Student: The target is SdhE, an FAD assembly factor from Francisella tularensis subsp. tularensis. Where does the minibinder sit on it?

Tutor: Against several helices and their adjoining loops. Every structure here, and every gain, loss or tie, is estimated by computation rather than measured.

Student: The target sequence is: MLIKNNDLIFSSVDKIKYSARRGMLELDIILAPYLNNCYMHEDLANKKLFVEFLTSEDSDMFDWLFKGVTPPQRYQQLIDKIIKEKKKFNQTKLK

The 89-residue starting binder is: QQNESRAELQLRAELATDLLLDVFAPVHGKREARKARREAKTNASRERVLRRAARRMKRASKKTKRRRRYYRTFMRLLGVFLDFVKALQ

Computed backbone of the complex, before any changes:
Amino acid sequence: MLIKNNDLIFSSVDKIKYSARRGMLELDIILAPYLNNCYMHEDLANKKLFVEFLTSEDSDMFDWLFKGVTPPQRYQQLIDKIIKEKKKFNQTKLK
Amino acid sequence: QQNESRAELQLRAELATDLLLDVFAPVHGKREARKARREAKTNASRERVLRRAARRMKRASKKTKRRRRYYRTFMRLLGVFLDFVKALQ
């Protein structure tokens, strides 16, 4: 299988995790399940979309992820997946 | 724009509760967070539990800069929770 690629986003997974660290702790917390469990398995287009999403301001990400503000359409599926992964992780912690 | 359904508001209030307890647990322990989670079954009990947790987080915040950052995060998320519960009333 040829995974290589010239895809710089793929080779910078540790940089993506570092770049996802935010000044607001709650952003780090809600993004962690997606980063840990989903990002590595996303195709190139979805990896690029997540990197684009991380260029958003913290206040916009807070509004979209926590306050229910409708995000731009291109981010709606990504944000739903981030929230779904966080809820799935929380259910595991209840054990 | 979009009108949020009551079901969606309730899911957001529940997510906010879980996030608040995720912030609480590193400061006060997983056992205490699990106990709080078991008590928090209705929005009224969630609010009582989370306001009590806020007082504990405030007291802990006087000890270190890290605990103060956790308290500030807790209070931002508590505001989000309260807004959703208010919208459900």

Each design alters the template, the best binder so far. What comes of changing binder Ala7 to Glu, Gln10 to Ala and Gly79 to Arg?

Tutor: The design ranks about the same, so the template stays. None of these positions holds a steady contact with the target, before or after.

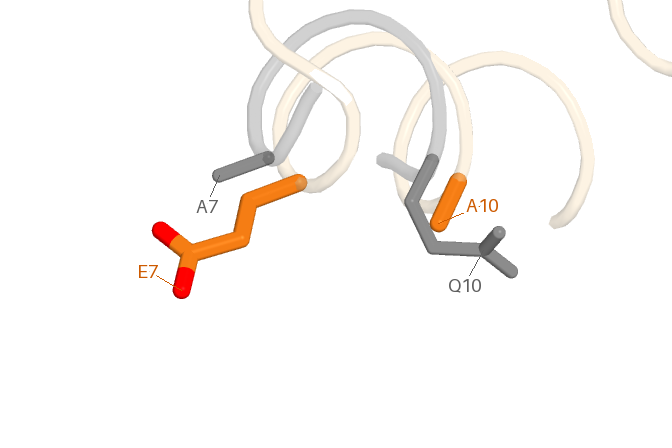
Ala7 to Glu and Gln10 to Ala, with old side chains gray and new ones orange; target residues, blue in close-ups, are too distant to appear. The close-ups each come from a single predicted structure, whose polar contacts are dashed; the text follows the consensus of the predictions, so the two can differ.

Student: And Gln2 to Ser, Arg76 to His and Phe84 to Tyr?

Tutor: That ranks worse. On binder helix 4, Arg76 lies against target Met24 and forms a salt bridge with target Glu26; the shorter histidine offers that glutamate only a hydrogen bond. Losing the charge pair may outweigh Tyr84's new hydrogen bonds to the target backbone.

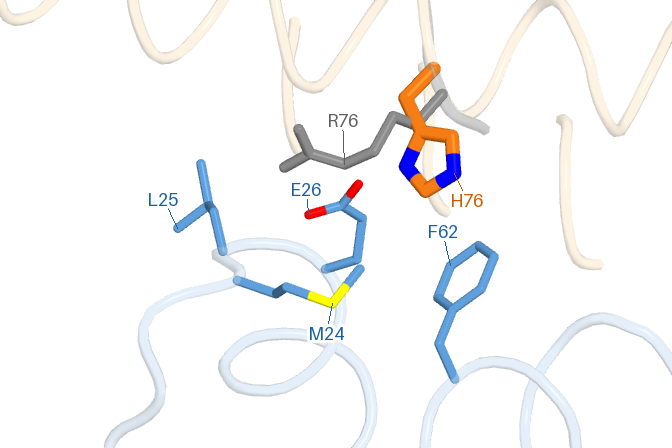
Arg76 to His, with target Met24, Leu25, Glu26 and Phe62.

Student: What about Glu4 to Leu, Arg12 to Leu and Arg37 to Ile?

Tutor: They are predicted to be harmless, without improving the template. Binder Leu4 settles against target Gly68 as position 12 largely lets go of it, and position 37 still meets target Leu94.

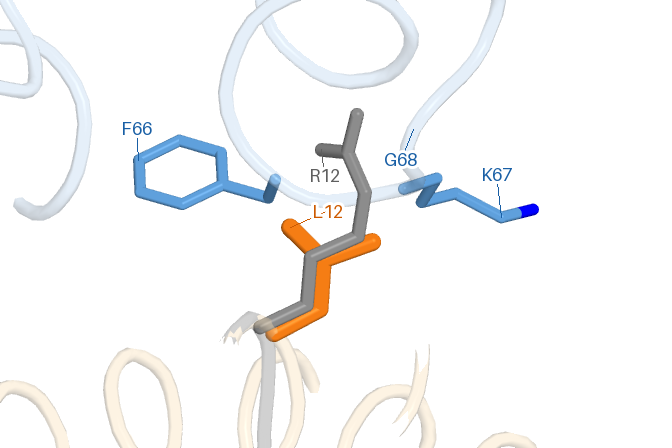
Arg12 to Leu, with target Phe66, Lys67 and Gly68.

Student: Leu11 to Glu, Leu19 to Val and Val85 to Ile?

Tutor: This design ranks far better and becomes the template. On helix 1, Leu11 only grazes target Lys87, whereas Glu11 forms a salt bridge with it. The smaller Val19 keeps target Phe66 and trades target Ile30 and Lys86 for Glu26 and Ile29, while binder Leu15 picks up target Ile30, Ile83 and Lys86. Ile85 makes no lasting contact. Charge pairing and a closer-fitting helix may both contribute.

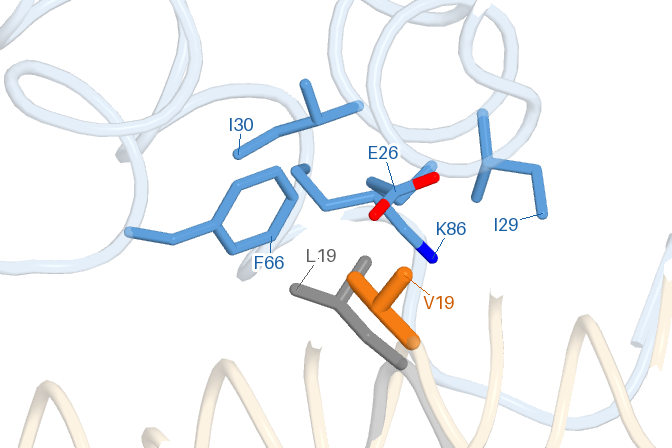
Leu19 to Val, with target Glu26, Ile29, Ile30, Phe66 and Lys86.

Student: Glu4 to Thr, Arg12 to Val, Leu77 to Ile and Phe84 to Tyr?

Tutor: Together they are expected to hurt badly. Binder positions 4 and 12 lose target Gly68, and Val19 loses target Ile29, although Ile77 and Tyr84 add contacts. Isoleucine branches near the backbone and might shift helix 4, but no single change can be blamed.

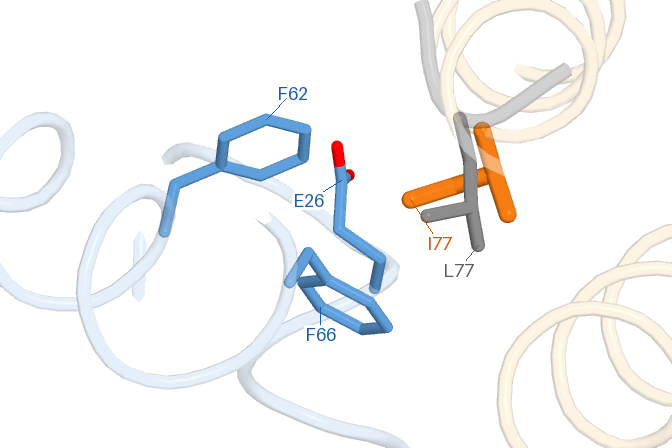
Leu77 to Ile, with target Glu26, Phe62 and Phe66.

Student: How do Arg12 to Asp, Asp22 to Tyr, Tyr70 to Met and Arg76 to Val fare?

Tutor: They rank far worse, and the binder cannot be placed reliably. In the template, Asp22 pairs with target Lys86 and Arg76 with target Glu26, so removing both salt bridges is a plausible cause.

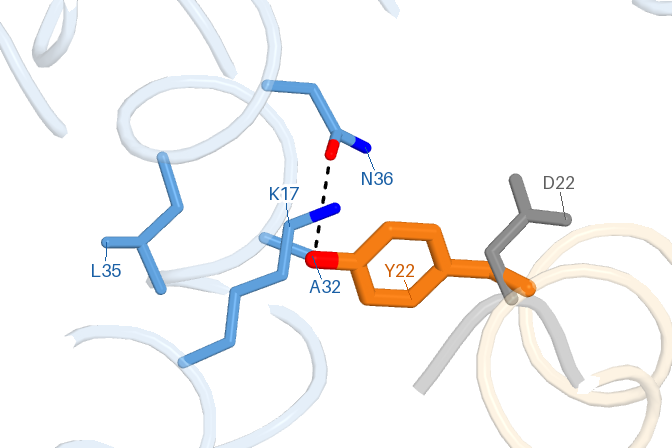
Asp22 to Tyr, with the old binder laid onto the new pose, near target Lys17, Ala32, Leu35 and Asn36.

Student: Gln2 to Lys, Arg37 to Glu, Arg69 to Ser and Thr73 to His?

Tutor: The ranking hardly moves. Binder positions 2 and 69 lose their hydrogen bonds to target loops, while His73 gains one to target Glu26, perhaps compensating.

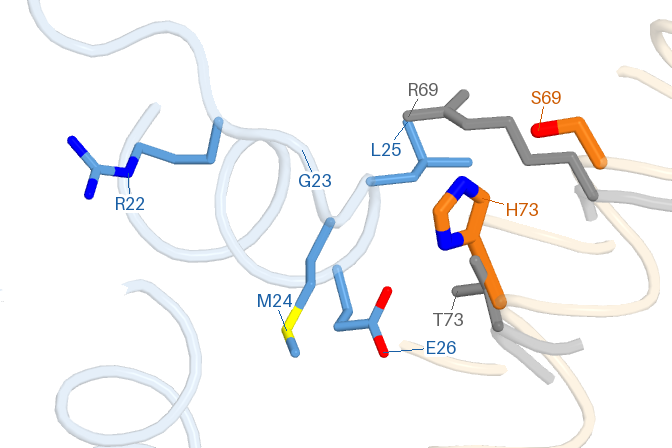
Thr73 to His and Arg69 to Ser, with target Arg22 through Glu26.

Student: Glu4 to Leu with Phe84 to His?

Tutor: The pair is predicted to be slightly helpful, and both enter the template. Leu4 rests more fully on target Gly68. His84 stays against target Lys67 and hydrogen-bonds to the backbone of target Phe66, which a phenylalanine ring cannot do. Either could supply the gain.

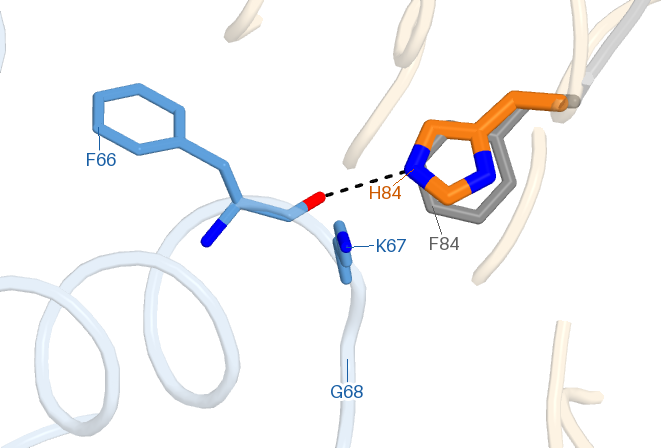
Phe84 to His, with target Phe66, Lys67 and Gly68.

Student: Gln1 to Ser, Arg67 to Asn and Tyr70 to Pro?

Tutor: These look neutral. Binder Pro70 only brushes target Leu25, where tyrosine sits snugly, suggesting that the ring is dispensable. The other two positions have little or no target contact.

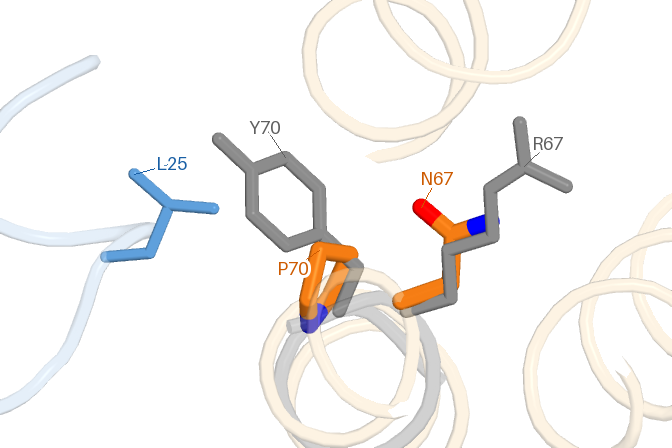
Tyr70 to Pro and Arg67 to Asn, with target Leu25.

Student: What of Leu9 to Ile, Ala25 to Glu, Arg37 to Lys and Arg38 to Lys?

Tutor: The design ranks level with the template. Binder Glu25 gains a salt bridge to target Lys93, but Lys37, like the arginine, puts a positive charge near that lysine. Positions 9 and 38 stay off the interface. An extra salt bridge need not pay.

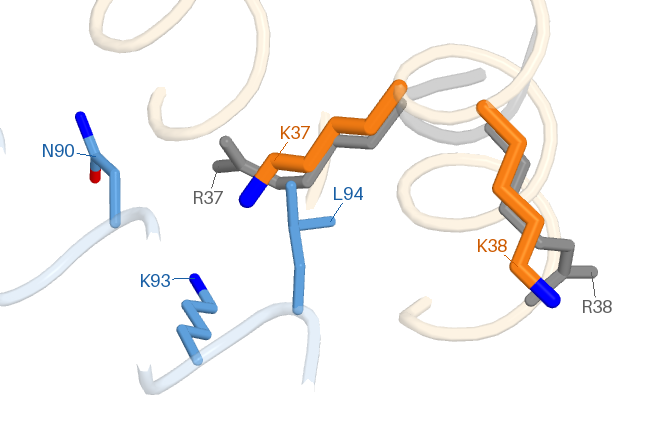
Arg37 to Lys and Arg38 to Lys, with target Asn90, Lys93 and Leu94.

Student: Gln2 to Thr, Lys30 to Glu, Tyr70 to Pro and Thr73 to Ala?

Tutor: They are predicted to stabilize the complex slightly, and all four join the template. Binder position 73 shifts from target Glu26 to Leu25. The unchanged Arg69 gains a salt bridge to target Asp28 and a hydrogen bond to the backbone of target Arg22. Smaller neighbors may let it approach more closely. Thr2 only skims the target, and Glu30 stays clear.

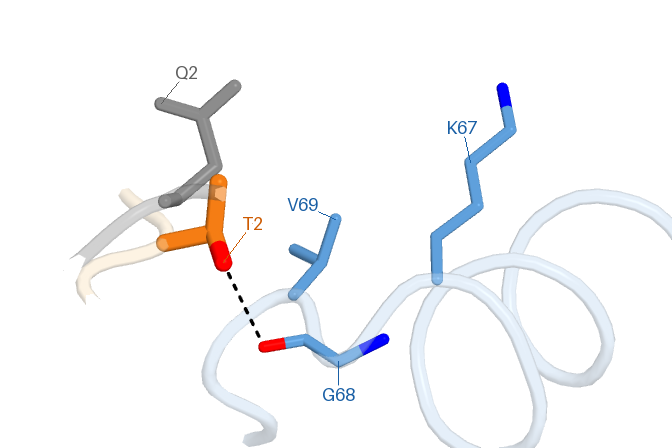
Gln2 to Thr, with target Lys67, Gly68 and Val69.

Student: Asp22 to Tyr and Pro70 to Leu?

Tutor: That pair is expected to hurt. Binder Tyr22 still meets target Ile29 but forfeits the salt bridges to target Lys86 and Lys93. Leu70 retains target Leu25, so the missing negative charge is the likelier cause.

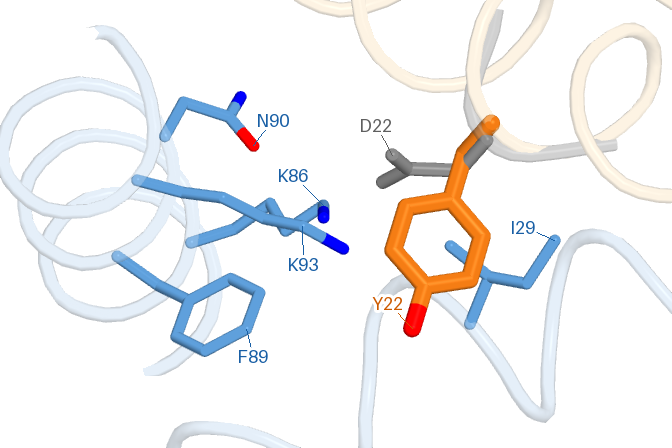
Asp22 to Tyr, with target Ile29, Lys86 and Lys93.

Student: Glu11 to Phe, Asp22 to Arg, Arg37 to Glu and Arg76 to Ile?

Tutor: These are predicted to destabilize the complex greatly. Binder positions 11, 22 and 76 all lose their salt bridges, and position 22 now brings positive charge toward the target's lysines. The remaining packing, and a new bridge from binder Glu14 to target Lys87, apparently cannot compensate.

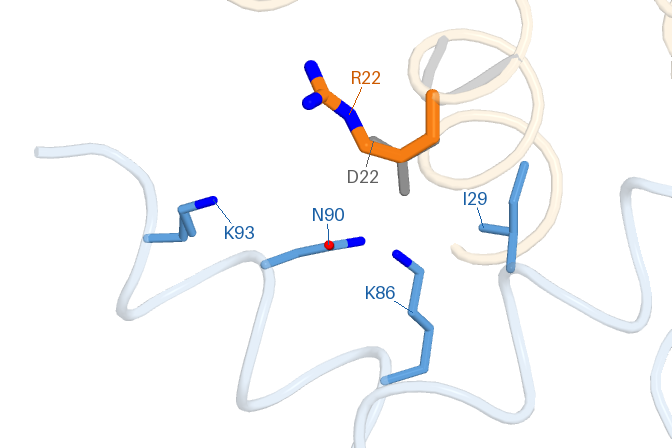
Asp22 to Arg, with target Ile29, Lys86, Asn90 and Lys93.

Student: Asp18 to His, Asp22 to Ile and Arg76 to Trp?

Tutor: This design ranks far worse, with no trustworthy arrangement of the complex. The template's Asp18 hydrogen-bonds to target Asn90, and Asp22 and Arg76 supply salt bridges. Stripping those charges probably matters, though the new contacts are unknown.

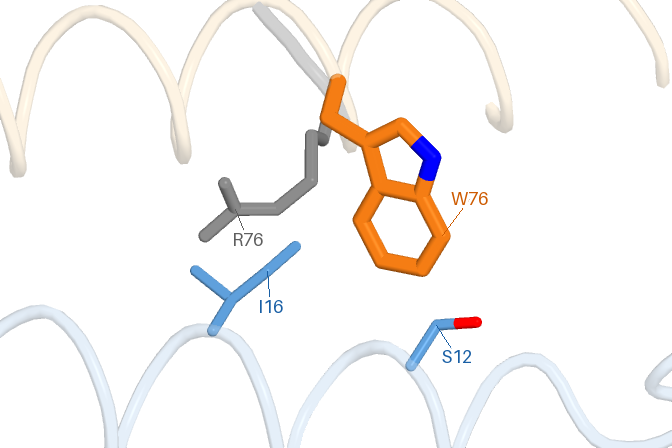
Arg76 to Trp, with the old binder laid onto the new pose, near target Ser12 and Ile16.

Student: How about Thr2 to Ser, Val23 to Ile, Arg69 to Tyr and Ala73 to Ser?

Tutor: No real difference is expected. Binder Tyr69 gives up the bridge to target Asp28, but it and Ser73 hydrogen-bond to the backbone of target Leu25, and Ile23 reaches target Ile29. The exchanges may cancel.

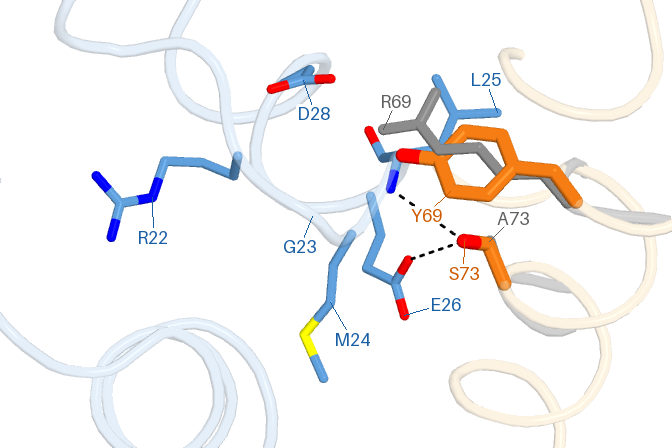
Arg69 to Tyr and Ala73 to Ser, with target Gly23, Leu25, Glu26 and Asp28.

Student: Gln1 to Ser, Thr2 to Ser, Pro70 to Tyr and Ala73 to Ser?

Tutor: They are predicted to be harmless, and the template stays. Binder Tyr70 leans on target Leu25 as proline does, and the first two residues remain marginal. Ser73 adds hydrogen bonds to target Leu25 and Glu26; the contacts do not clearly explain why no gain follows.

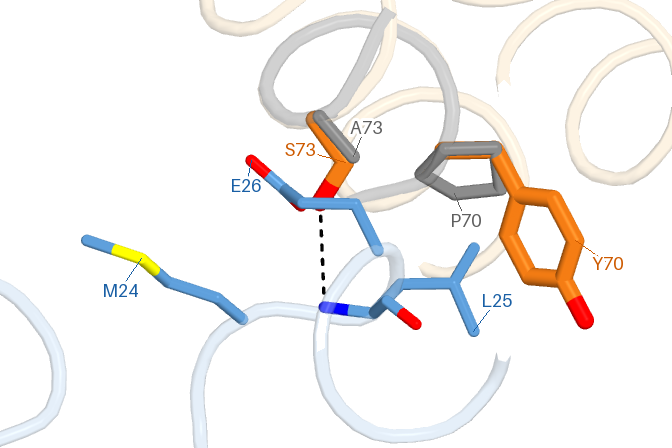
Ala73 to Ser and Pro70 to Tyr, with target Met24, Leu25 and Glu26.

Student: Val19 to Ile, Arg69 to Trp and His84 to Glu?

Tutor: That combination is predicted to be harmful. Binder Ile19 reaches target Ile30 while Leu15 loses it, hinting at crowding. Trp69 also drops the bridge to target Asp28, and Glu84 the hydrogen bond to target Phe66, so the cause may be shared.

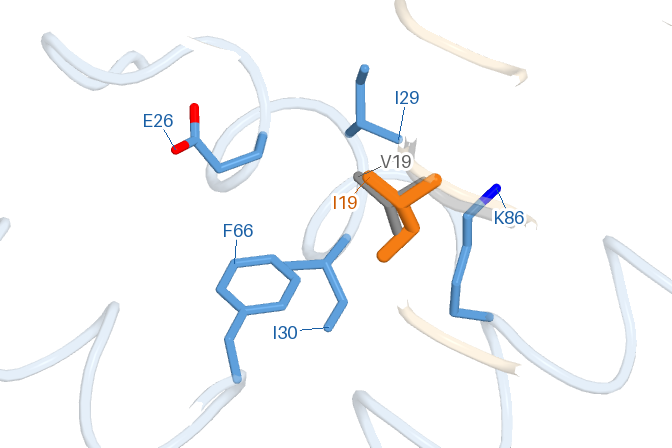
Val19 to Ile, with target Glu26, Ile29, Ile30, Phe66 and Lys86.

Student: Arg69 to Tyr, Pro70 to Met and Gly79 to Pro?

Tutor: The design ranks about the same. Binder Tyr69 exchanges arginine's polar contacts for a hydrogen bond to the backbone of target Leu25, a residue Met70 also touches. Pro79 stays off the interface, with no evident cost despite proline's tendency to disturb helices.

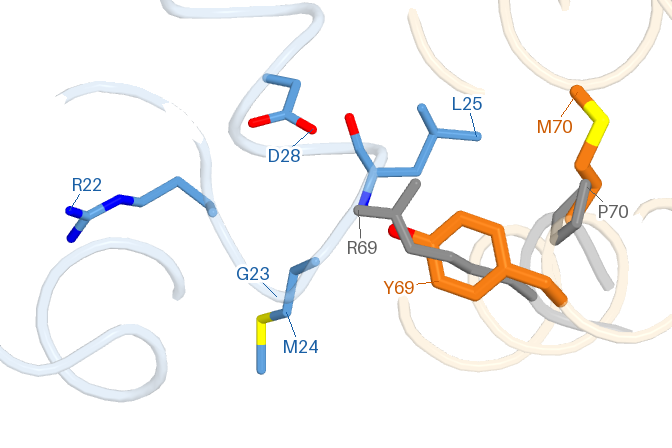
Arg69 to Tyr and Pro70 to Met, with target Arg22, Gly23, Leu25 and Asp28.

Student: Which design is best overall?

Tutor: The template carrying Thr2, Leu4, Glu11, Val19, Glu30, Pro70, Ala73, His84 and Ile85. It ranks far better than the start, with a confidently predicted interface. Its sequence is: QTNLSRAELQERAELATDVLLDVFAPVHGEREARKARREAKTNASRERVLRRAARRMKRASKKTKRRRRPYRAFMRLLGVFLDHIKALQ

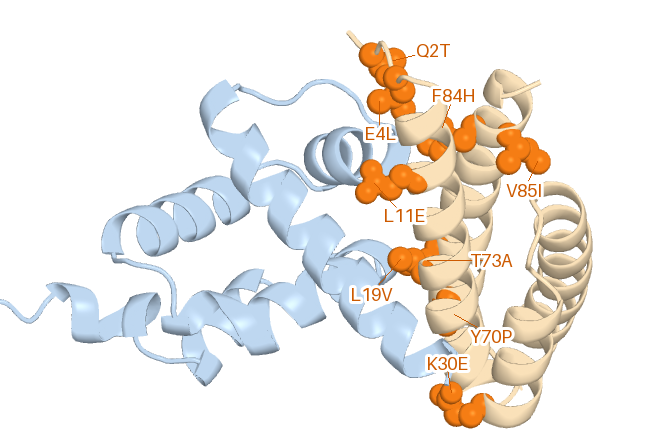
The whole final complex, with the target pale blue, the binder pale orange and side chains that differ from the start as orange spheres.

Student: So what does this target want from a binder?

Tutor: The predictions favor complementary charges around a hydrophobic center. That means acids at binder positions 11 and 22, facing target Lys87, Lys86 and Lys93, and arginine at 76, facing target Glu26. Between them, binder Leu15 and a compact Val19 cover target Ile29, Ile30 and Ile83, while binder Leu77 and Val80 cover target Phe62 and Phe66. Binder Leu4 and His84 together add a little, and positions 2, 37, 69, 70 and 73 tolerate varied side chains.

The predictions disfavor replacing binder Asp22 or Arg76: every design doing so ranks worse, though always alongside other changes. More tentatively, they argue against extra bulk at 19 and against tyrosine or glutamate at 84.